# A minibinder against a bacterial putative amidase domain

The target was a putative amidase domain-containing protein from bacteria, possibly just one domain of it: MAYNRGDAVLYAEKWWNGRNPAYPSFEVDCTNFISQCLRAGGWSMTGYPNRSKGWWVRTNSWSFSWSVAHSLKWYLESSGRAQQVSKASALKQGDVICYDFEGDGRINHTTIVTAMRSGVPLVNAHTSDSRMRNWEYTDSSAYTPEIKYYFYAIT

The starting design was a minibinder of 68 residues: RLITLEEALRIALRAFEARRKAPDGDYYAEVADSADGDGILVFFTVEKNGRPIVFIYELYSPNDVRLR

Structure prediction before any mutation:
């Protein structure tokens, strides 16, 4: 079944400043939120009950790819469900960005594109709750000049 | 791996206690290898206002603890 970009974006708009009680809650919730958006866009779960395989969530259990940004990046690259692109301007609504704020090879944050303005993605995220935010995150207290961005076109 | 399981648990618990500011009540802890195998994940689940909230700490060395 093809990824429904509209449904993913509608979810991101509904829940950007709230927490859906149908899903587990995390103190740092960015990856859980993006996973919920991908689920709303039609992604099927796989790999249950192995936490290191696939992408899945249950009431009291989840894969690492569901809740940890670095693990989601690995899943995006290995699953065949996304293609890495080299420029932010190549993204569309429903696509995902992963962030390595310190440039040390570990992903700290992830966002979903909800709009494009003149080739510039605007994103929604949790922790901090963000809507229609400039994708570059240069205004974040976590930002460093060593930041690395990874762009994923969901397929 | 640059950190033992015992060290990871100790450091993560200290970070968790400092952040959640006891007395938030009882918690449940769980450990796992990181997805890449180089580090340790420590999970704390605590109930806040009737809802479970999960804290995930990722540790690659004694000096590199990250709340995820």
């Amino acid at each position: 079944m093809a990824y429904n970009r509209g449904d993913a974006v509608l979810y991101a708009e509904k829940w950007w400043n709230g927490r859906n009680p149908a899903y587990p809650s995390f103190e740092v919730d960015c990856t859980n939120f993006i996973s919920q958006c991908l689920r709303a866009g039609g992604w099927s779960m796989t790999g249950y009950p192995n936490r290191s395989k696939g992408w899945w969530v249950r009431t009291n259990s989840w894969s690492f790819s569901w809740s940890v940004a670095h693990s989601l990046k690995w899943y995006l690259e290995s699953s065949g469900r996304a293609q890495q692109v080299s420029k932010a301007s190549a993204l569309k609504q429903g696509d995902v960005i992963c962030y390595d704020f310190e440039g040390d090879g570990r992903i700290n944050h992830t966002t979903i594109v909800t709009a494009m303005r003149s080739g510039v993605p605007l994103v929604n995220a949790h922790t901090s709750d963000s809507r229609m935010r400039n994708w570059e995150y240069t205004d974040s207290s976590a930002y460093t000049p060593e930041i690395k961005y990874y762009f994923y076109a969901i397929t | 791996r640059l950190i033992t399981l015992e060290e990871a648990l100790r450091i993560a618990l200290r970070a968790f206690e400092a952040r959640r500011k006891a007395p938030d009540g009882d918690y449940y802890a769980e450990v796992a290898d990181s997805a890449d195998g180089d580090g340790i994940l420590v999970f704390f689940t605590v109930e806040k206002n009737g809802r479970p909230i999960v804290f995930i700490y990722e540790l690659y060395s004694p000096n590199d603890v990250r709340l995820r």

The site was made mostly of target loops. Val54, in the binder's third strand, formed backbone hydrogen bonds with target Ser25 and Glu27, while binder Ala32, Leu41 and Phe43 gathered around target Phe64. Toward the C terminus, binder Leu67 rested on target Val28, and binder Arg66 formed a salt bridge with target Asp104, near target Arg106.

Every structure and binding outcome here was computed, and none was measured. At each step, a script made one replacement in the best design so far, called the reference.

## The third strand and the loop before the second

For F55W, the computed binding to the target was essentially unaltered, and the starting design remained the reference. Tryptophan lay against target Glu27 from the third strand, as phenylalanine had, so the larger ring found no new partner. Binder Arg19 lost its salt bridge to that glutamate without evident cost.

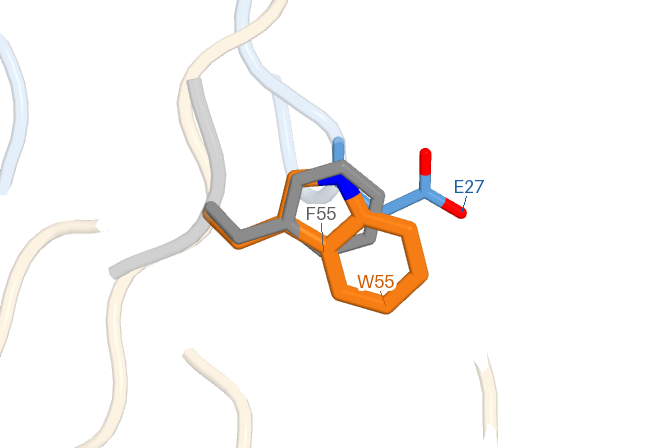
F55W beside target Glu27, with the old side chain in gray, the new one in orange and target residues in blue. The close-ups each come from a single predicted structure, whose polar contacts are dashed; the text goes by what most predictions agree on, which may be fewer bonds.

The G37L variant outperformed the reference in predicted binding and took its place. Gly37, in a binder loop, had made no steady contact, whereas leucine reached target His70. Binder Ile56 and Arg68 also gained contacts with target Ser67 and Asn108, respectively. The leucine may have helped by burying more surface, or by restricting a loop that glycine had left flexible.

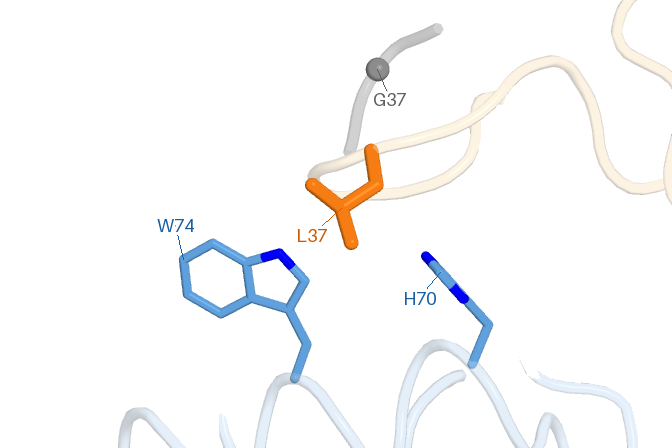
G37L with target His70 and Trp74, the old binder laid onto the new pose.

## The C-terminal end

With R68V, predicted binding improved, and this replacement was also carried forward. The binder's terminal arginine had hydrogen-bonded to the backbone of target Ile107 and touched Asn108. Valine gave up both contacts and settled against the target's own Val68. A compact nonpolar contact, with one less positive charge near target Arg106, was apparently worth more than the hydrogen bond.

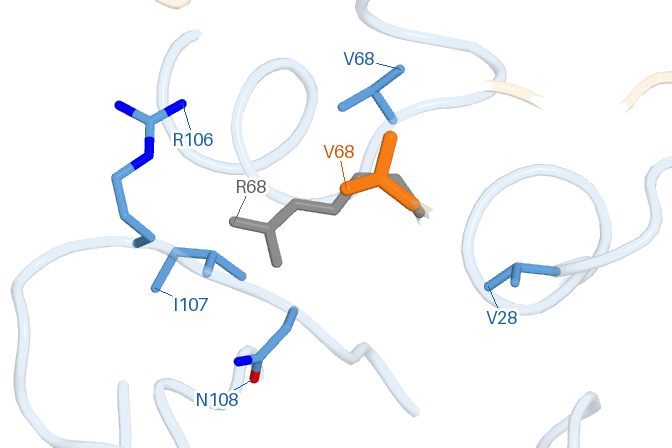
R68V with target Val28, Val68, Arg106, Ile107 and Asn108.

L67I made the binder inferior to the reference in modelled binding and was discarded. Both isomers touched target Val28 from the fourth strand, and the only contact lost was the packing of binder Arg19 on target Glu27. That hardly explains the result, though branching closer to the backbone may have fitted less well here.

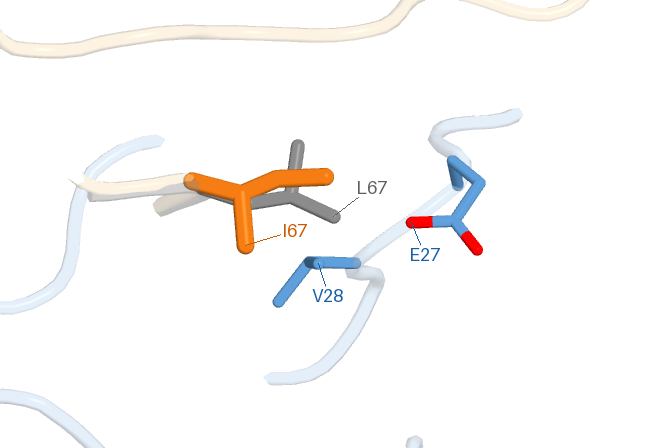
L67I beside target Glu27 and Val28.

## Around target Pro21 and Phe64

The predicted outcome for R51K was a draw, so the reference kept its arginine. From the third strand, binder Arg51 had hydrogen-bonded to the backbone of target Asn20 and Tyr23 and lain against Pro21. Lysine instead hydrogen-bonded to target Ser25, suggesting that either long, basic side chain could find a partner along this loop.

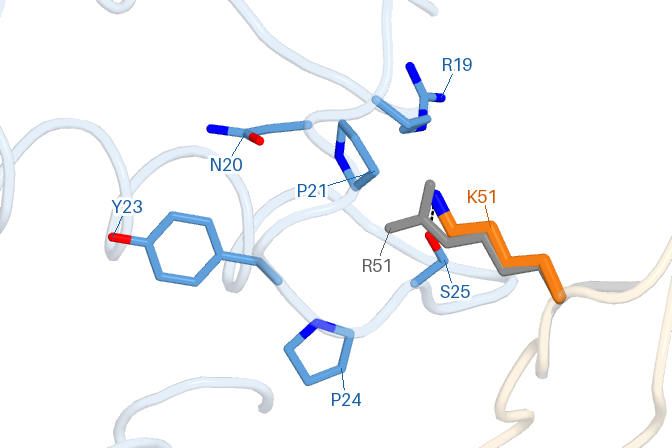
R51K with target Arg19, Asn20, Pro21, Tyr23, Pro24 and Ser25.

Binding computed for S34T was likewise about the same, and serine stayed. Both residues touched target Phe64 from a binder loop, and threonine's extra methyl group brought no new partner.

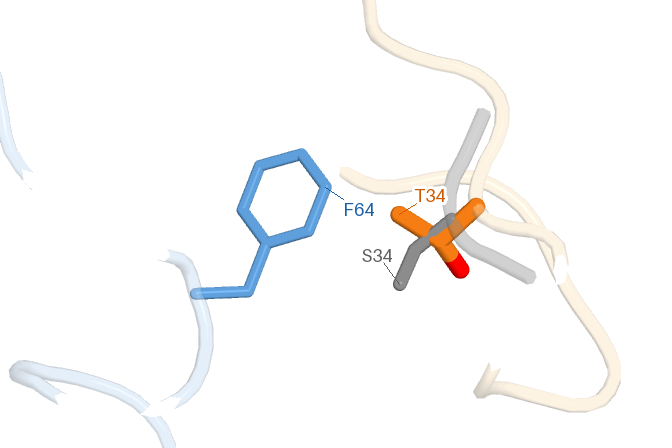
S34T beside target Phe64.

The L41H variant surpassed the reference in predicted binding and became the new one, now carrying G37L/L41H/R68V. Histidine packed against target Phe64 from the second strand, as leucine had. Around it, binder Ser34 gained a hydrogen bond to target Ser52, binder Phe43 reached target Arg51, and binder Leu37 left target His70. The flat, more polar imidazole may have suited an aromatic partner with polar neighbours, although its own contact cannot be separated from these rearrangements.

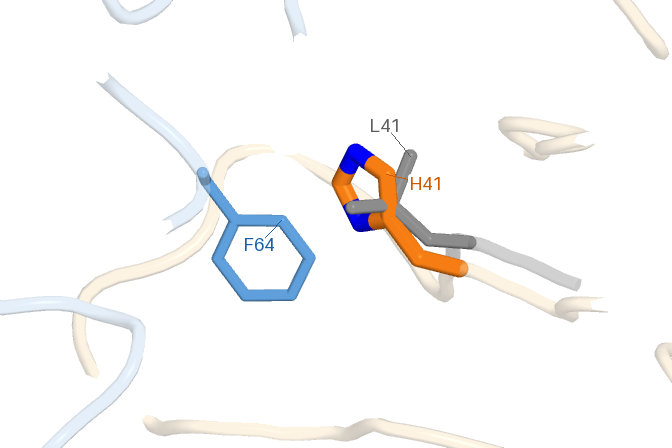
L41H beside target Phe64.

## The Arg106 side of the site and positions beyond it

With V68R, predicted binding worsened sharply, and valine was retained. Restoring the terminal arginine removed the contact with target Val68 and placed a positive charge close to target Arg106, against which binder Arg66 no longer packed. The arginine did not recover its earlier hydrogen bond either. Charge repulsion and lost nonpolar contact were plausible causes, consistent with the earlier exchange in the opposite direction.

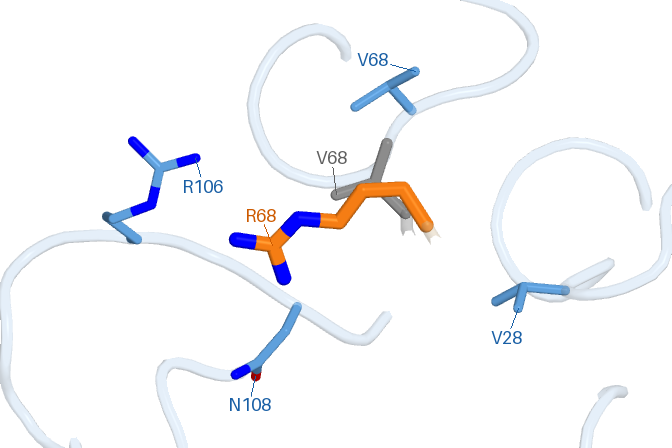
V68R with target Val28, Val68, Arg106 and Asn108.

D38Q left the binder on par with the reference in modelled binding and was not adopted. Asp38, in a binder loop, had no steady partner, while the longer, neutral glutamine hydrogen-bonded to target Ser71. Such a bond may gain little when water can satisfy the same groups.

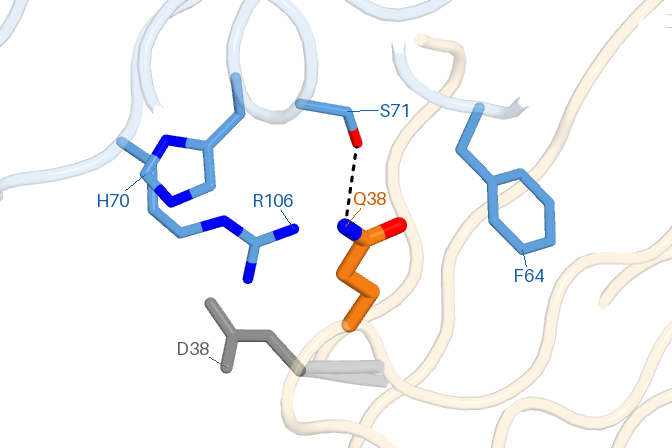
D38Q with target Phe64, His70, Ser71 and Arg106.

The predicted outcome for R66P was a large loss, and the variant was rejected. Binder Arg66 had formed a salt bridge with target Asp104 and packed against Arg106 despite their like charges. With proline, the complex could not be modelled with confidence. Proline removes the charge and also lacks the backbone NH used in strand pairing, so damage to the fourth strand may have mattered as much as the missing bridge.

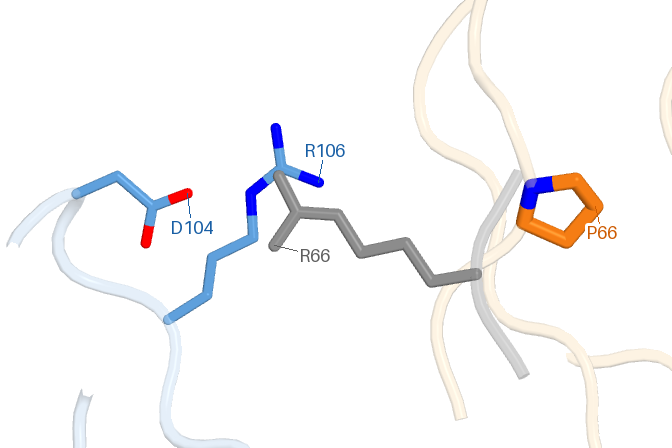
R66P with target Asp104 and Arg106.

For D38E, computed binding was essentially unchanged, and aspartate stayed. Lengthening the acidic side chain still gave it no steady target contact. Together with the glutamine variant, this suggested a loop position fairly indifferent to length and negative charge.

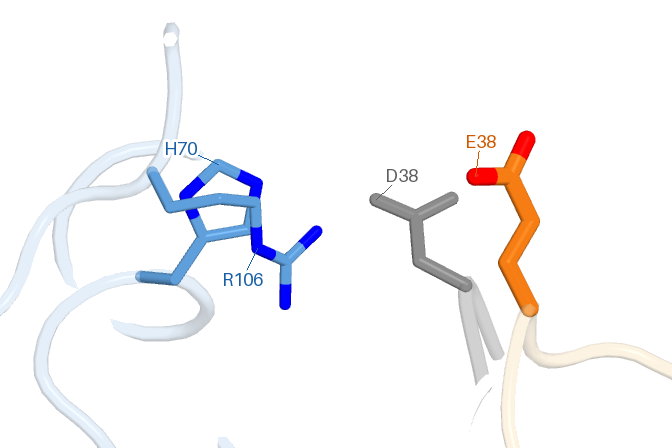
D38E with target His70 and Arg106.

The L67W variant fell far below the reference in predicted binding and was dropped. Tryptophan kept leucine's contact with target Val28 and extended to Glu27, and binder Ala32, Ala35 and Arg51 gained contacts elsewhere. However, binder Arg66 lost its salt bridge to target Asp104, and binder Arg19 stopped packing on Glu27. The bulky indole may have displaced the fourth strand. Since isoleucine had also fared worse, position 67 seemed sensitive to shape.

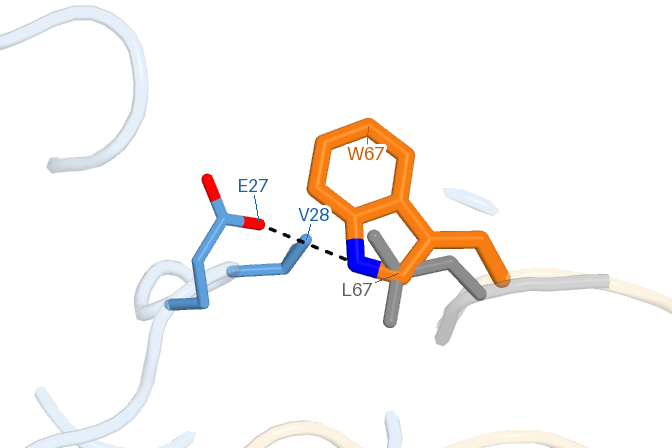
L67W beside target Glu27 and Val28.

With I11V, predicted binding held steady, and the reference was unchanged. Neither residue made steady contact with the target from the binder's first helix. Binder Arg51 slipped off target Pro21, but the shorter side chain appeared to be tolerated.

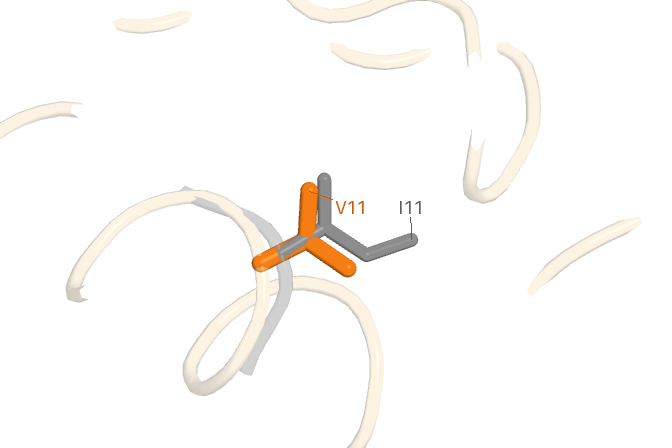
I11V, with no target residue close enough to be drawn.

E58N made the binder far inferior to the reference in modelled binding, so glutamate was kept. In the reference, Glu58 formed a salt bridge from the third strand to target Arg106. The shorter, neutral asparagine could not supply that charge pairing, and no reliable arrangement of the complex emerged. The acid probably mattered both as a partner for Arg106 and as an offset to the nearby positive charge of binder Arg66.

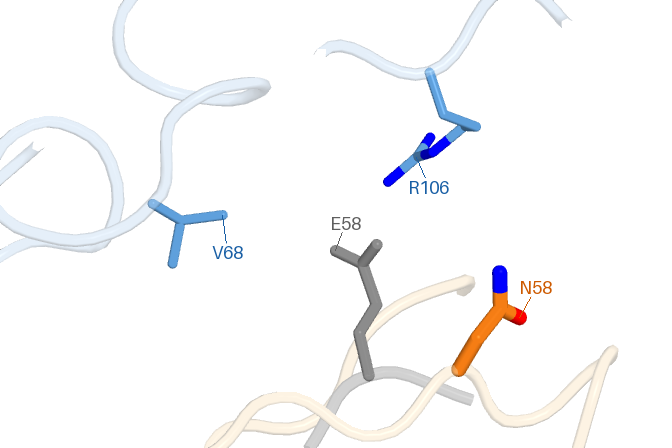
E58N with target Val68 and Arg106, the variant laid onto the earlier design's pose.

## Around target Ser52 and Glu27

The predicted outcome for D36S was neither gain nor loss, and it was not carried forward. Binder Asp36 had touched target Ser52 from its loop, whereas serine had no steady partner. Hydrogen bonds from binder Ser34 to target Ser52 and from binder Tyr60 to target Arg106 also disappeared. Neither therefore seemed essential, which cast doubt on the Ser34 bond as the explanation for L41H.

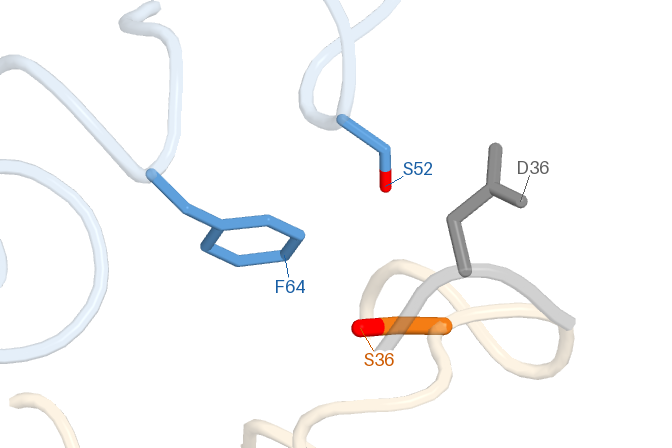
D36S with target Ser52 and Phe64.

For I53L, computed binding was about the same, and isoleucine remained. Leucine preserved the third strand's contacts with target Phe26 and Glu27 and added Ser25, while binder Arg51 lost its packing on Ser25 and its hydrogen bond to target Asn20. These changes may have cancelled, and either isomer served here.

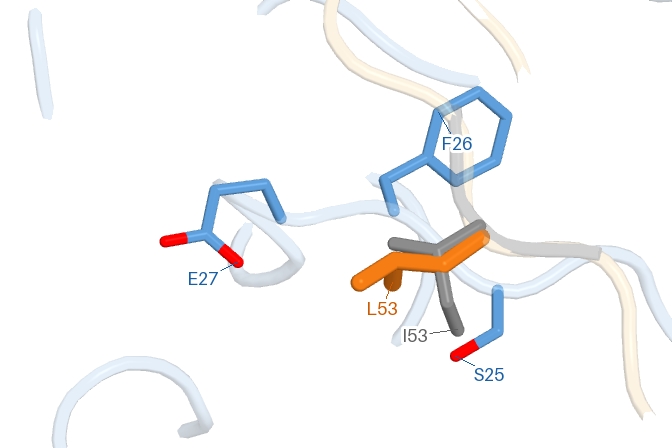
I53L with target Ser25, Phe26 and Glu27.

The K48E variant paralleled the reference in predicted binding and was not adopted. Binder Lys48, in the second strand, had only grazed target Glu27, and glutamate made no steady contact. Binder Ile56 also lost contact with target Val68. The lysine was presumably too loosely engaged for a charge reversal to matter.

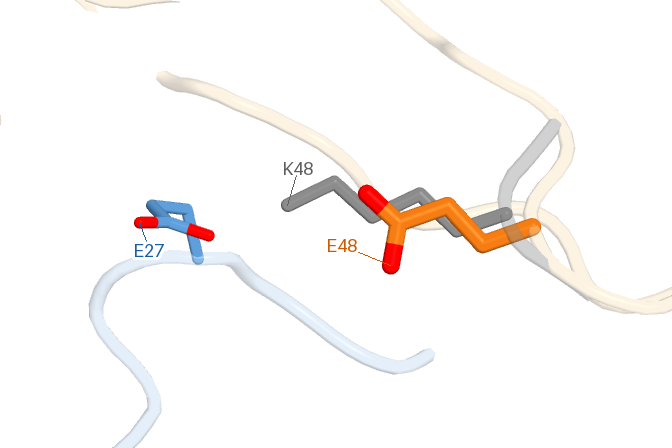
K48E near target Glu27.

## The interface as a whole

The best design carried G37L/L41H/R68V. Its predicted binding was far better than that of the starting design, and its interface was modelled with confidence.

Its sequence was: RLITLEEALRIALRAFEARRKAPDGDYYAEVADSADLDGIHVFFTVEKNGRPIVFIYELYSPNDVRLV

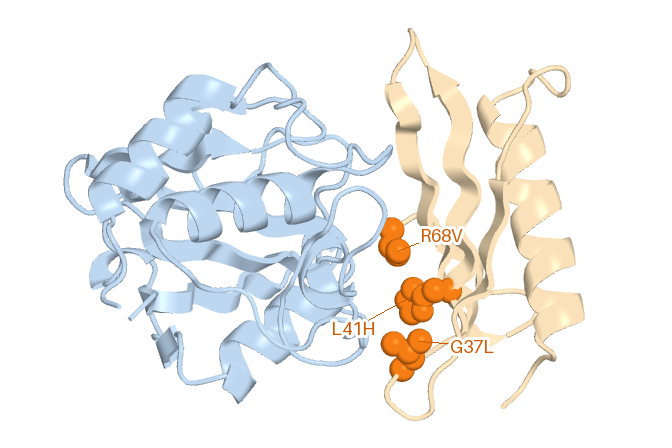
The whole final complex, with the target in pale blue, the binder in pale orange and the side chains that differ from the start as orange spheres.

The predictions favored a binder that met target Asp104 and Arg106 with complementary charges, Arg66 and Glu58 respectively. Beside these, they favored leucine at binder position 67 against target Val28, and a small nonpolar valine at position 68 against target Val68. Around target Phe64, they preferred histidine to leucine at binder position 41, and leucine to glycine at position 37, which also touched Phe64 in the final model.

Binder Val54 paired with the target backbone, and binder Phe43 covered target Trp62 and Phe64. Both appeared central, but neither was varied. Binder positions 11, 34, 36, 38, 48, 51, 53 and 55 tolerated the replacements tried, without predicted benefit.

The changes to avoid clustered around target Arg106 and Val28. The predictions disfavored trading the acid at binder position 58 for asparagine, putting proline at 66, exchanging leucine at 67 for a β-branched isoleucine or a bulky tryptophan, and placing arginine at 68.